The target is a HIRAN domain-containing protein from Lachnospiraceae.

Target sequence: MSKIGLFGKLFTKKDNPVSPDPVVSAPSKPVIPTKTDNFKVAGISSYMDNLMELAYENDDYEKTKKQIVDDFMYDEKIFQYDFLVSKVELIPEPENEYDSNAVKVVVDGVHIGYIKKGSCSRVKNLLSSGRVTDIDCSIFGGKYKVVWDRDEGYVLEEDEYHFGATVEITYKLETE

Starting binder sequence: MSKFLSDEDLKKIAEKFGVDAEKLIEKAKEGGLPPTPREYIKKVVKLIIKEKGNLSREEKKEVLKEIIEFLEKKLQ

A model of the two together, with the target as the first chain:
């Protein structure tokens, strides 16, 4: 029994609810309401070598159709790469020759792109507000495998998404 | 819920890695459930990695491995 079969048993396709369960116990302290805004990262294609420095090979991607089925990993995309992001820095570049409003995106010390031009002013306003509680980045895409559970048997499909990234800024809501 | 990471599961994971359990539980529930089980596991891993800070590439990989192993043990 492989450790990967655990995912299939834990996350049955018939029991994949999207709603979070309510917390039964009272919170330890009052929490200021927050909101998370998402901002696209532009220029990823120009920084692909850098992006790949952040990639972890997903051993499950190398599994055969039989192994995927035996491990209960069917009906779910298995991407070639995982990204384990910890530190996200958003660095204004007022000296940028092409756009003095530009905001550089650096993930774990690696430059992966820029905040999309239309979002730079909003991002800079948030950064200067003193209300930001968290900055995260979701990196996605690349080659994937999926084994579909069909009436006539299991069917392996392989395809690819373009790499992309989204910066997620969480900030306290203003009272008044 | 029953087959996913409960508050008690997250508490045990937090204790294993020496991170704040209440913070982990709260952060894991923010923004709703990720669309796949693998993405949910990666969300929990990211929260731990961010709290510990300064982890090397190999240490991050080990965190992922240990959380997978914790879940495997839970099912046995």
């Amino acid at each position: 029994m492989s450790k990967i079969g655990l995912f299939g048993k834990l996350f049955t396709k018939k029991d994949n609810p999207v709603s979070p369960d309510p917390v039964v116990s009272a919170p330890s302290k009052p929490v200021i309401p927050t909101k998370t805004d998402n901002f696209k990262v532009a220029g990823i294609s120009s920084y692909m070598d850098n992006l790949m420095e952040l990639a972890y090979e997903n051993d499950d991607y190398e599994k055969t159709k039989k192994q995927i089925v035996d491990d209960f990993m069917y009906d779910e995309k298995i991407f070639q790469y995982d990204f384990l992001v910890s530190k996200v820095e958003l660095i204004p570049e007022p000296e940028n020759e092409y756009d003095s409003n530009a905001v550089k995106v650096v993930v774990d010390g690696v430059h992966i792109g820029y905040i999309k031009k239309g979002s730079c002013s909003r991002v800079k306003n948030l950064l200067s507000s003193g209300r930001v509680t968290d900055i995260d980045c979701s990196i996605f895409g690349g080659k994937y495998k999926v084994v579909w559970d069909r009436d006539e048997g299991y069917v392996l499909e392989e395809d690819e998404y373009h790499f992309g990234a989204t910066v997620e800024i969480t900030y306290k809501l203003e009272t008044e | 819920m029953s087959k996913f990471l409960s508050d008690e599961d997250l508490k045990k994971i937090a204790e294993k890695f020496g991170v704040d359990a209440e913070k982990l539980i709260e952060k894991a529930k923010e923004g709703g459930l990720p669309p796949t089980p693998r993405e949910y596991i990666k969300k929990v891993v990211k929260l731990i990695i961010k709290e510990k800070g300064n982890l090397s590439r190999e240490e991050k990989k080990e965190v992922l491995k240990e959380i997978i192993e914790f879940l495997e043990k839970k099912l046995q």

All structures and binding outcomes here are computed predictions, not measurements.

## Trial 1: K3E

Binder K3, in the N-terminal loop, only grazes target K9, L10, T12 and D15. For the K3E variant, we'd expect binding on par with the starting design's. The glutamate finds no steady partner, and in a shifted pose binder R38 trades target N58 and D82 for E76. The charge at position 3 seems to matter little, and K3 stays.

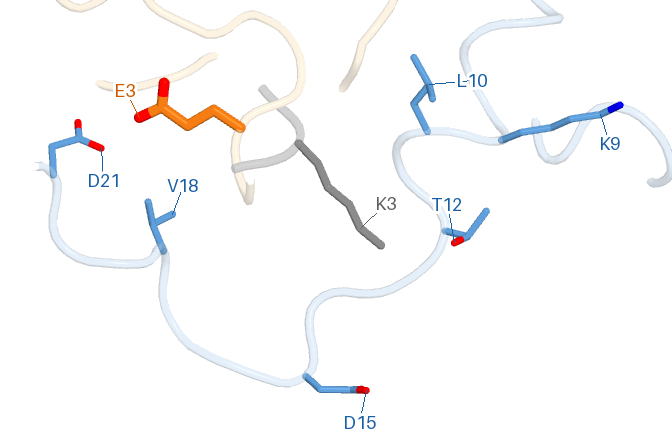
K3E near target K9, L10, T12 and D15, with the old side chain gray, the new one orange and target residues blue. Here and below, any dashes link polar atoms that lie close in one sampled model; only those that persist from model to model count as bonds in the text.

## Trial 2: F4V

Binder F4, in the same loop, rests against target F11 and P17. F4V appears neutral for predicted binding and is not kept. The smaller valine still reaches F11 but not P17. As the pose moves, binder R38 exchanges target N58, D60 and D82 for E76, while binder L64 and I68 meet target I4 and L10. These gains may offset the losses.

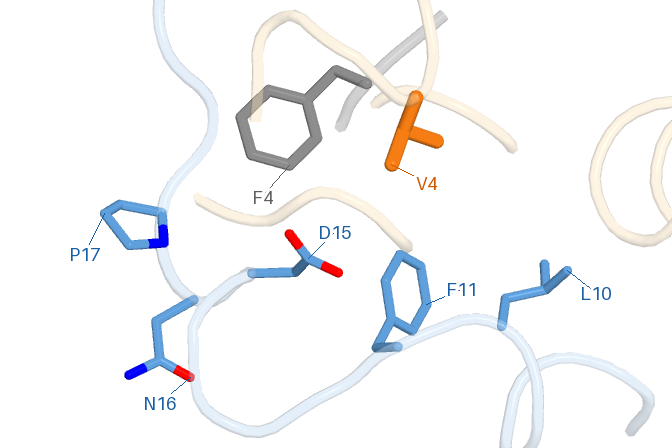
F4V beside target L10, F11 and P17.

## Trial 3: L75F

Binder L75, near the end of helix 4, lies against target L6, K9 and L10. Introducing L75F keeps the predicted affinity about the same, so the leucine stays. The phenylalanine has no lasting contact. Binder L64 gains target L84, while binder F4, K60 and L71 lose their packing on target F11, Y56 and L10, respectively. The hydrophobic contacts at this helix tip look dispensable.

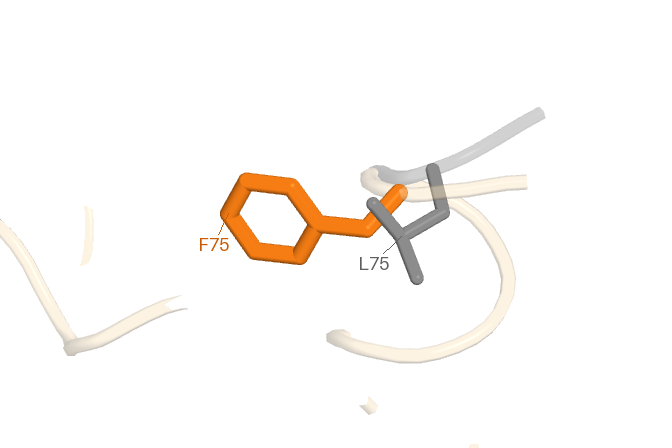
L75F, with the old binder laid onto the new pose and no target residue close enough to draw.

## Trial 4: L33A

Binder L33 sits in a loop with no steady target contact. Under L33A, the computed affinity hardly moves. The alanine also has no partner, although the pose shifts, so trimming this side chain probably costs the interface little. The starting design remains the running best.

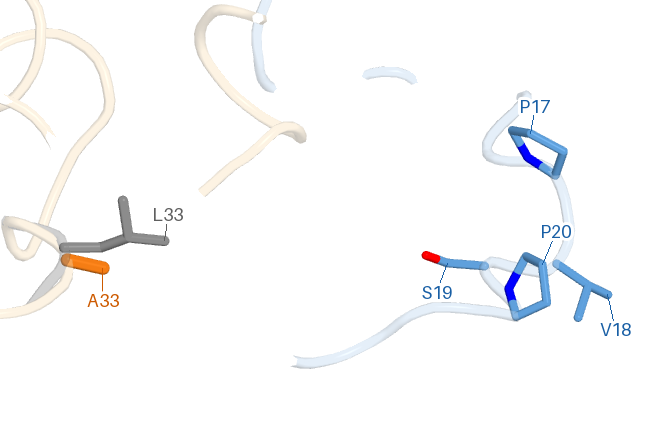
L33A near target P17, V18, S19 and P20.

## Trial 5: I67V

Binder I67, in helix 4, makes no regular contact with the target. If I67V is introduced, binding is predicted to improve, and this variant becomes the running best. The valine does not engage the target either, but the pose shifts: binder L64 settles on target L84 and binder L71 leaves target L10. The effect is probably indirect. The L64 contact alone does not explain it, since it also appeared with L75F.

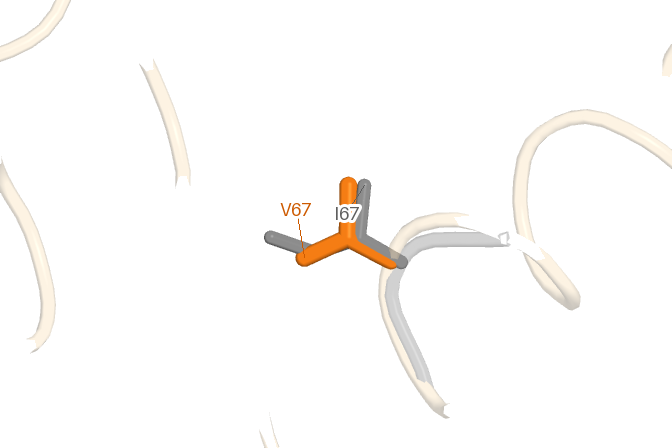
I67V, with the old binder laid onto the new pose and no target residue within drawing range.

## Trial 6: V45T/K60R/K61I

Binder V45, in helix 3, brushes target L84. In helix 4, binder K60 lies against L84, hydrogen-bonds to its backbone and to target S86, and forms a salt bridge with target D108. Binder K61 leans on target Y56.

For this variant, we'd expect binding far weaker than the running best's, and it is dropped. No reliable complex is predicted. Arginine keeps the charge at position 60, but its broader head may not fit the lysine's network. The polar threonine or the branched isoleucine could also be responsible.

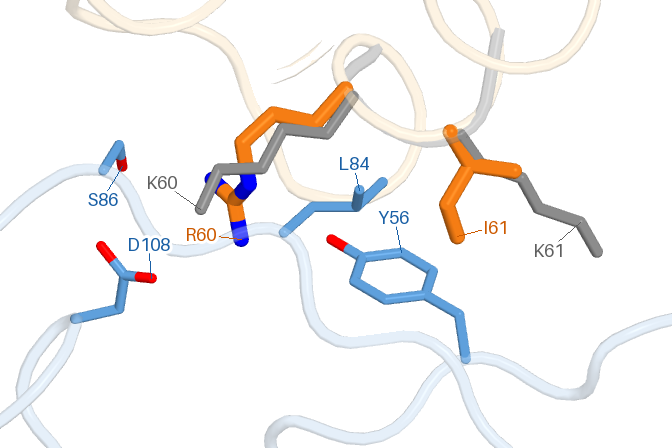
K60R/K61I laid onto the earlier design's pose, with target Y56, L84, S86 and D108.

## Trial 7: K50E

Binder K50, in helix 3, touches target S86 and forms salt bridges with D134 and D136 on a target strand. In the predictions, K50E appears to compromise binding severely, so the lysine stays. The glutamate sits close to the like charge of D136. The pose shifts, and binder K46, R57 and K60 lose backbone hydrogen bonds to target C137, Y56 and L84, respectively. Turning attraction into repulsion at this acidic patch is the likely cause.

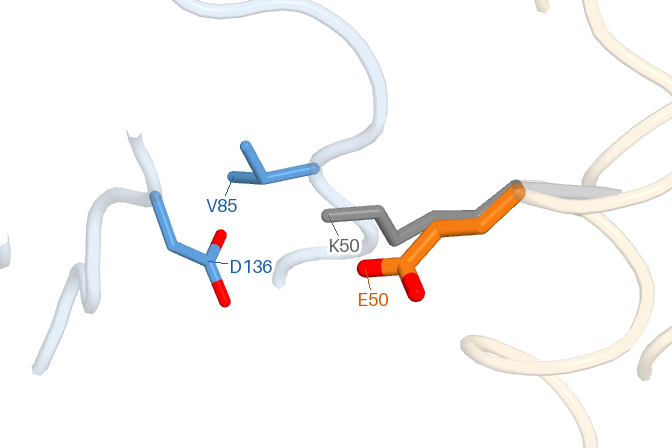
K50E with target V85 and D136, the old binder laid onto the new pose.

## Trial 8: K42E/E58Y/E62A

Binder K42, in helix 3, lies against target D82 and forms a salt bridge with it. Binder E58 and E62, in helix 4, have no steady target partners. Introducing K42E/E58Y/E62A sharply lowers the predicted affinity, and the set is discarded. The variant has no dependable placement on the target. A carboxylate facing D82 is the natural suspect, though this trial cannot separate the replacements.

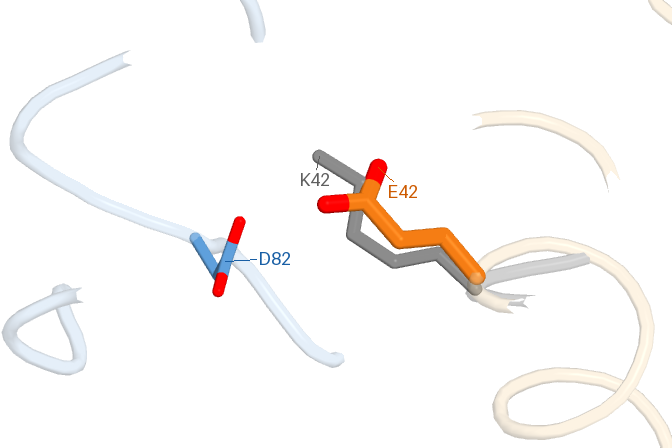
K42E laid onto the earlier design's pose, next to target D82.

## Trial 9: E8K

Binder E8, in helix 1, has no persistent contact with the target. Under E8K, the modelled affinity stays about level, and the running best is unchanged. The lysine finds no partner, and binder K46 loses its hydrogen bond to the backbone of target C137. Extra positive charge seems to offer little when it has no target acid to pair with.

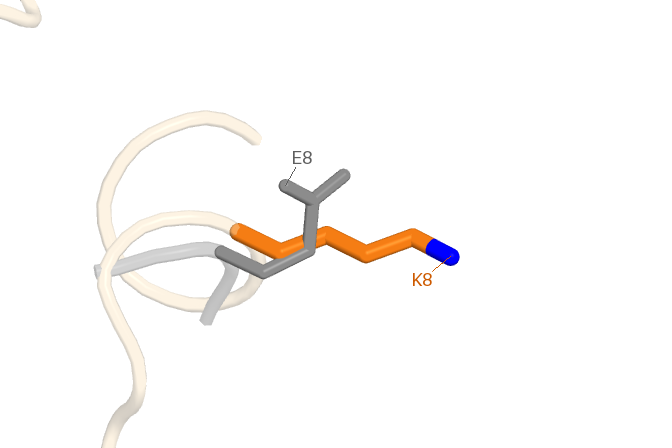
E8K, with the old binder laid onto the new pose and no target residue near enough to show.

## Trial 10: L47I/L55D/E72M

Binder L47 is in helix 3, L55 in the following loop and E72 in helix 4. None contacts the target steadily in the running best. If L47I/L55D/E72M is introduced, binding is expected to improve, and the whole set is carried forward.

Binder I47 has no partner, M72 rests on target L6, and D55 meets target S86 despite the nearby like charge of target D108. In the shifted pose, binder K42 gains target L84, while binder T36, K46 and I49 lose target E76, C137 and L84, respectively. The new packing may outweigh those losses, but no single replacement can be credited.

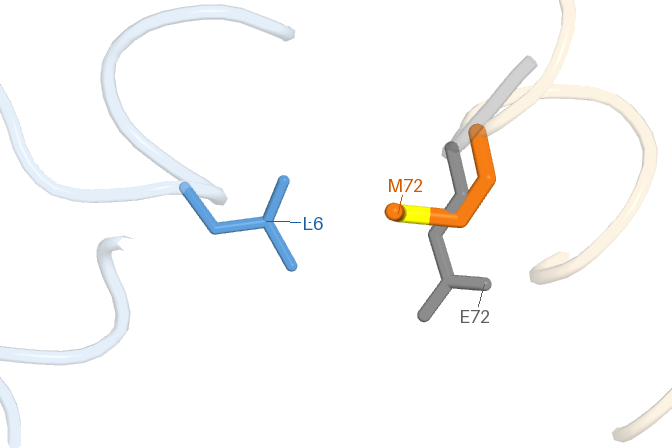
E72M with target L6, the old binder laid onto the new pose.

## Trial 11: R38K/I49F/R57D

In helix 3, binder R38 forms salt bridges with target D60 and D82, and binder I49 just reaches target S86. Binder R57, in helix 4, lies on target Y56 and hydrogen-bonds to the backbone of target A55.

For this variant, we'd expect much weaker binding than the running best's, and it is set aside. No trustworthy pose emerges. Lysine may span the aspartates less well than arginine, and phenylalanine may crowd S86. Aspartate at position 57 lacks arginine's reach and hydrogen-bond donors. Any of these could contribute.

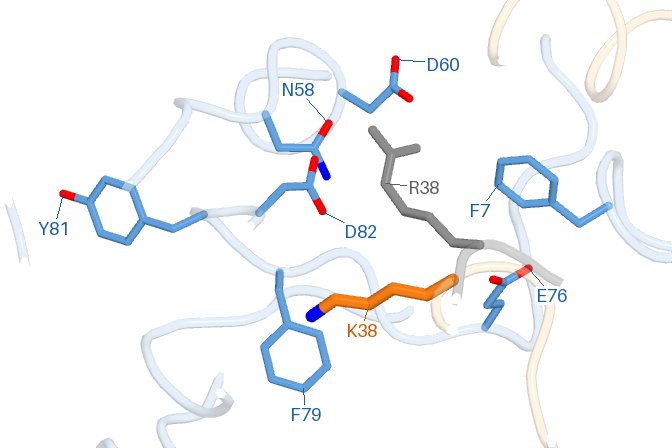
R38K laid onto the earlier design's pose, among target residues including N58, D60, E76 and D82.

## Trial 12: M72E

Binder M72 rests on target L6, and M72E restores the starting residue. The replacement appears neutral for computed binding, so the methionine stays. The pose shifts, leaving the glutamate only skimming target K3 and L6. This suggests that the previous gain did not depend much on methionine, leaving L47I, L55D or both as likelier sources.

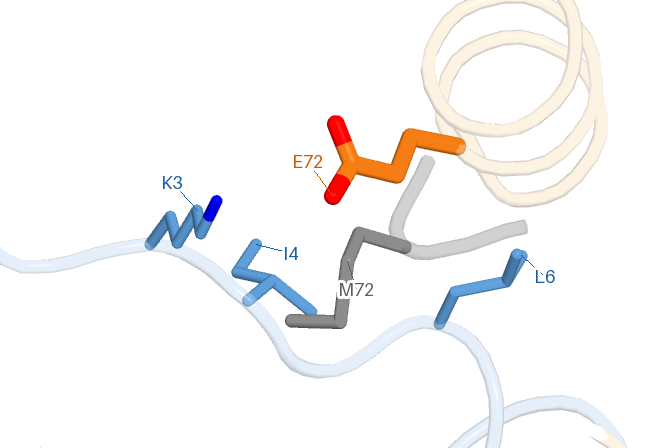
M72E beside target K3, I4 and L6.

## Trial 13: L71A

Binder L71, in helix 4, lies against target L10 in the running best. Introducing L71A raises the predicted affinity, and the variant becomes the running best. The alanine has no steady target contact, and the pose shifts. Losing a hydrophobic contact does not explain the gain. Perhaps the small, helix-favoring residue lets the binder settle differently.

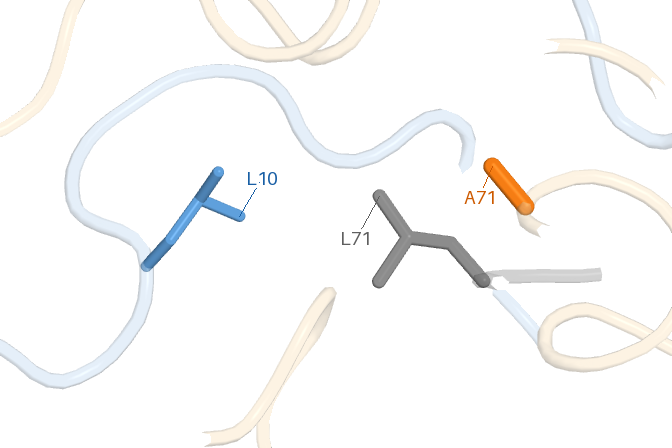
L71A near target L10.

## Trial 14: F4V/L33I/R38A

In the binder's loops, F4 sits on target L10 and L33 grazes target F11. Binder R38 hydrogen-bonds to target N58 and forms salt bridges with target D60 and D82. Under F4V/L33I/R38A, the predicted affinity falls steeply, and the set is not kept. No credible complex is obtained. Alanine can make none of the arginine's polar bonds, and positions 4 and 33 tolerated changes in the starting design. R38A is therefore the likeliest cause, though it is not tested alone.

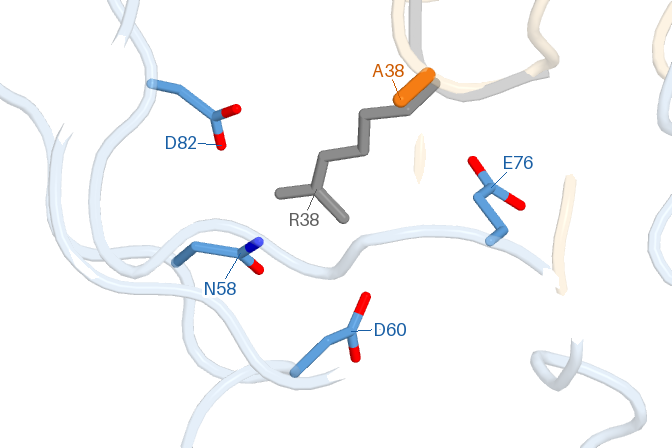
R38A laid onto the earlier design's pose, with target N58, D60, E76 and D82.

## Trial 15: M72E

With alanine now at binder position 71, binder M72 makes only glancing contact with target D71. If M72E is introduced here, binding is predicted to weaken greatly, so the methionine remains.

The glutamate lies against target L6. In the shifted pose, binder D55 loses target S86, while binder T36, R38 and I49 gain target E76, F7 and L84, respectively. These contacts do not account for so large a drop. The same replacement was neutral before L71A, so its effect seems to depend on the neighboring residue.

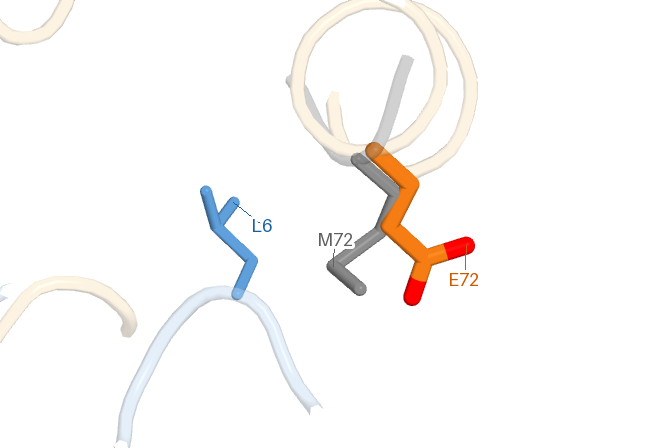
M72E with target L6, the old binder laid onto the new pose.

## Trial 16: K42E

Binder K42 lies against target D82 and L84 and keeps its salt bridge with D82. For the K42E variant, we'd expect binding far weaker than the running best's, and the lysine is retained. The binder can no longer be placed with confidence, probably because the glutamate repels D82. This replacement alone could thus have accounted for the outcome of trial 8.

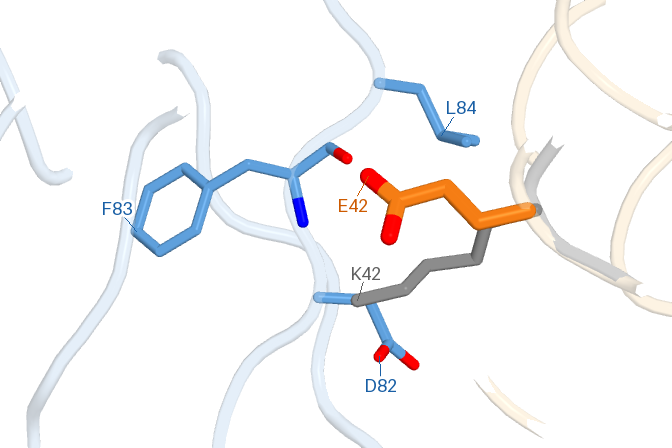
K42E laid onto the earlier design's pose, beside target D82, F83 and L84.

## What the predictions favor

The best design overall carries L47I/L55D/I67V/L71A/E72M. It is predicted to bind far better than the starting design, with a confidently modelled interface.

Final binder sequence: MSKFLSDEDLKKIAEKFGVDAEKLIEKAKEGGLPPTPREYIKKVVKIIIKEKGNDSREEKKEVLKEVIEFAMKKLQ

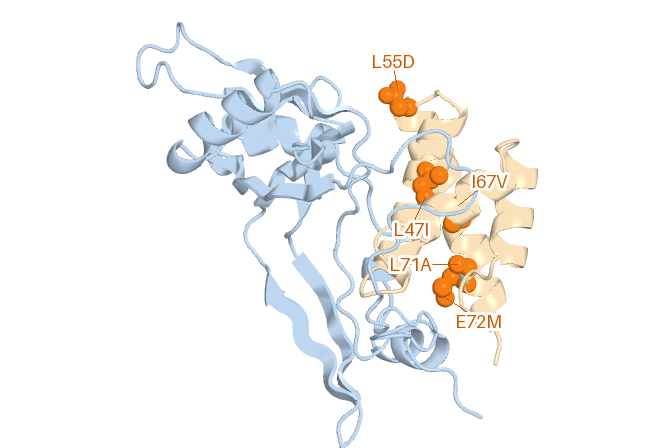
The final complex, with the target pale blue, the binder pale orange and the side chains that differ from the start as orange spheres.

The predictions favor long, positively charged side chains facing the target's aspartates. On binder helix 3, R38 pairs with target D60 and D82, K42 with D82, and K46 with D136. On helix 4, binder K60 pairs with target D108 and hydrogen-bonds to S86 and the L84 backbone. The evidence is clearest for lysine at positions 42 and 50, although K50 has no steady contact in the final model. R38, R57 and K60 change only in combinations, and K46 is untested.

Between the charges, target L84 takes the small or medium hydrophobic side chains of binder V45 and L64. Target Y56 takes the long aliphatic stems of binder R57, K60 and K61, with R57 also bonding to the backbone of target E53 and A55. Binder F4 and L75 cover target L10 and L6, but both positions tolerated replacement in the starting design.

The predictions also favor the smaller V67 and A71, probably for indirect reasons, and I47 and D55 as part of a set. They disfavor acids at binder positions 42 and 50, and glutamate at 72 once A71 is present.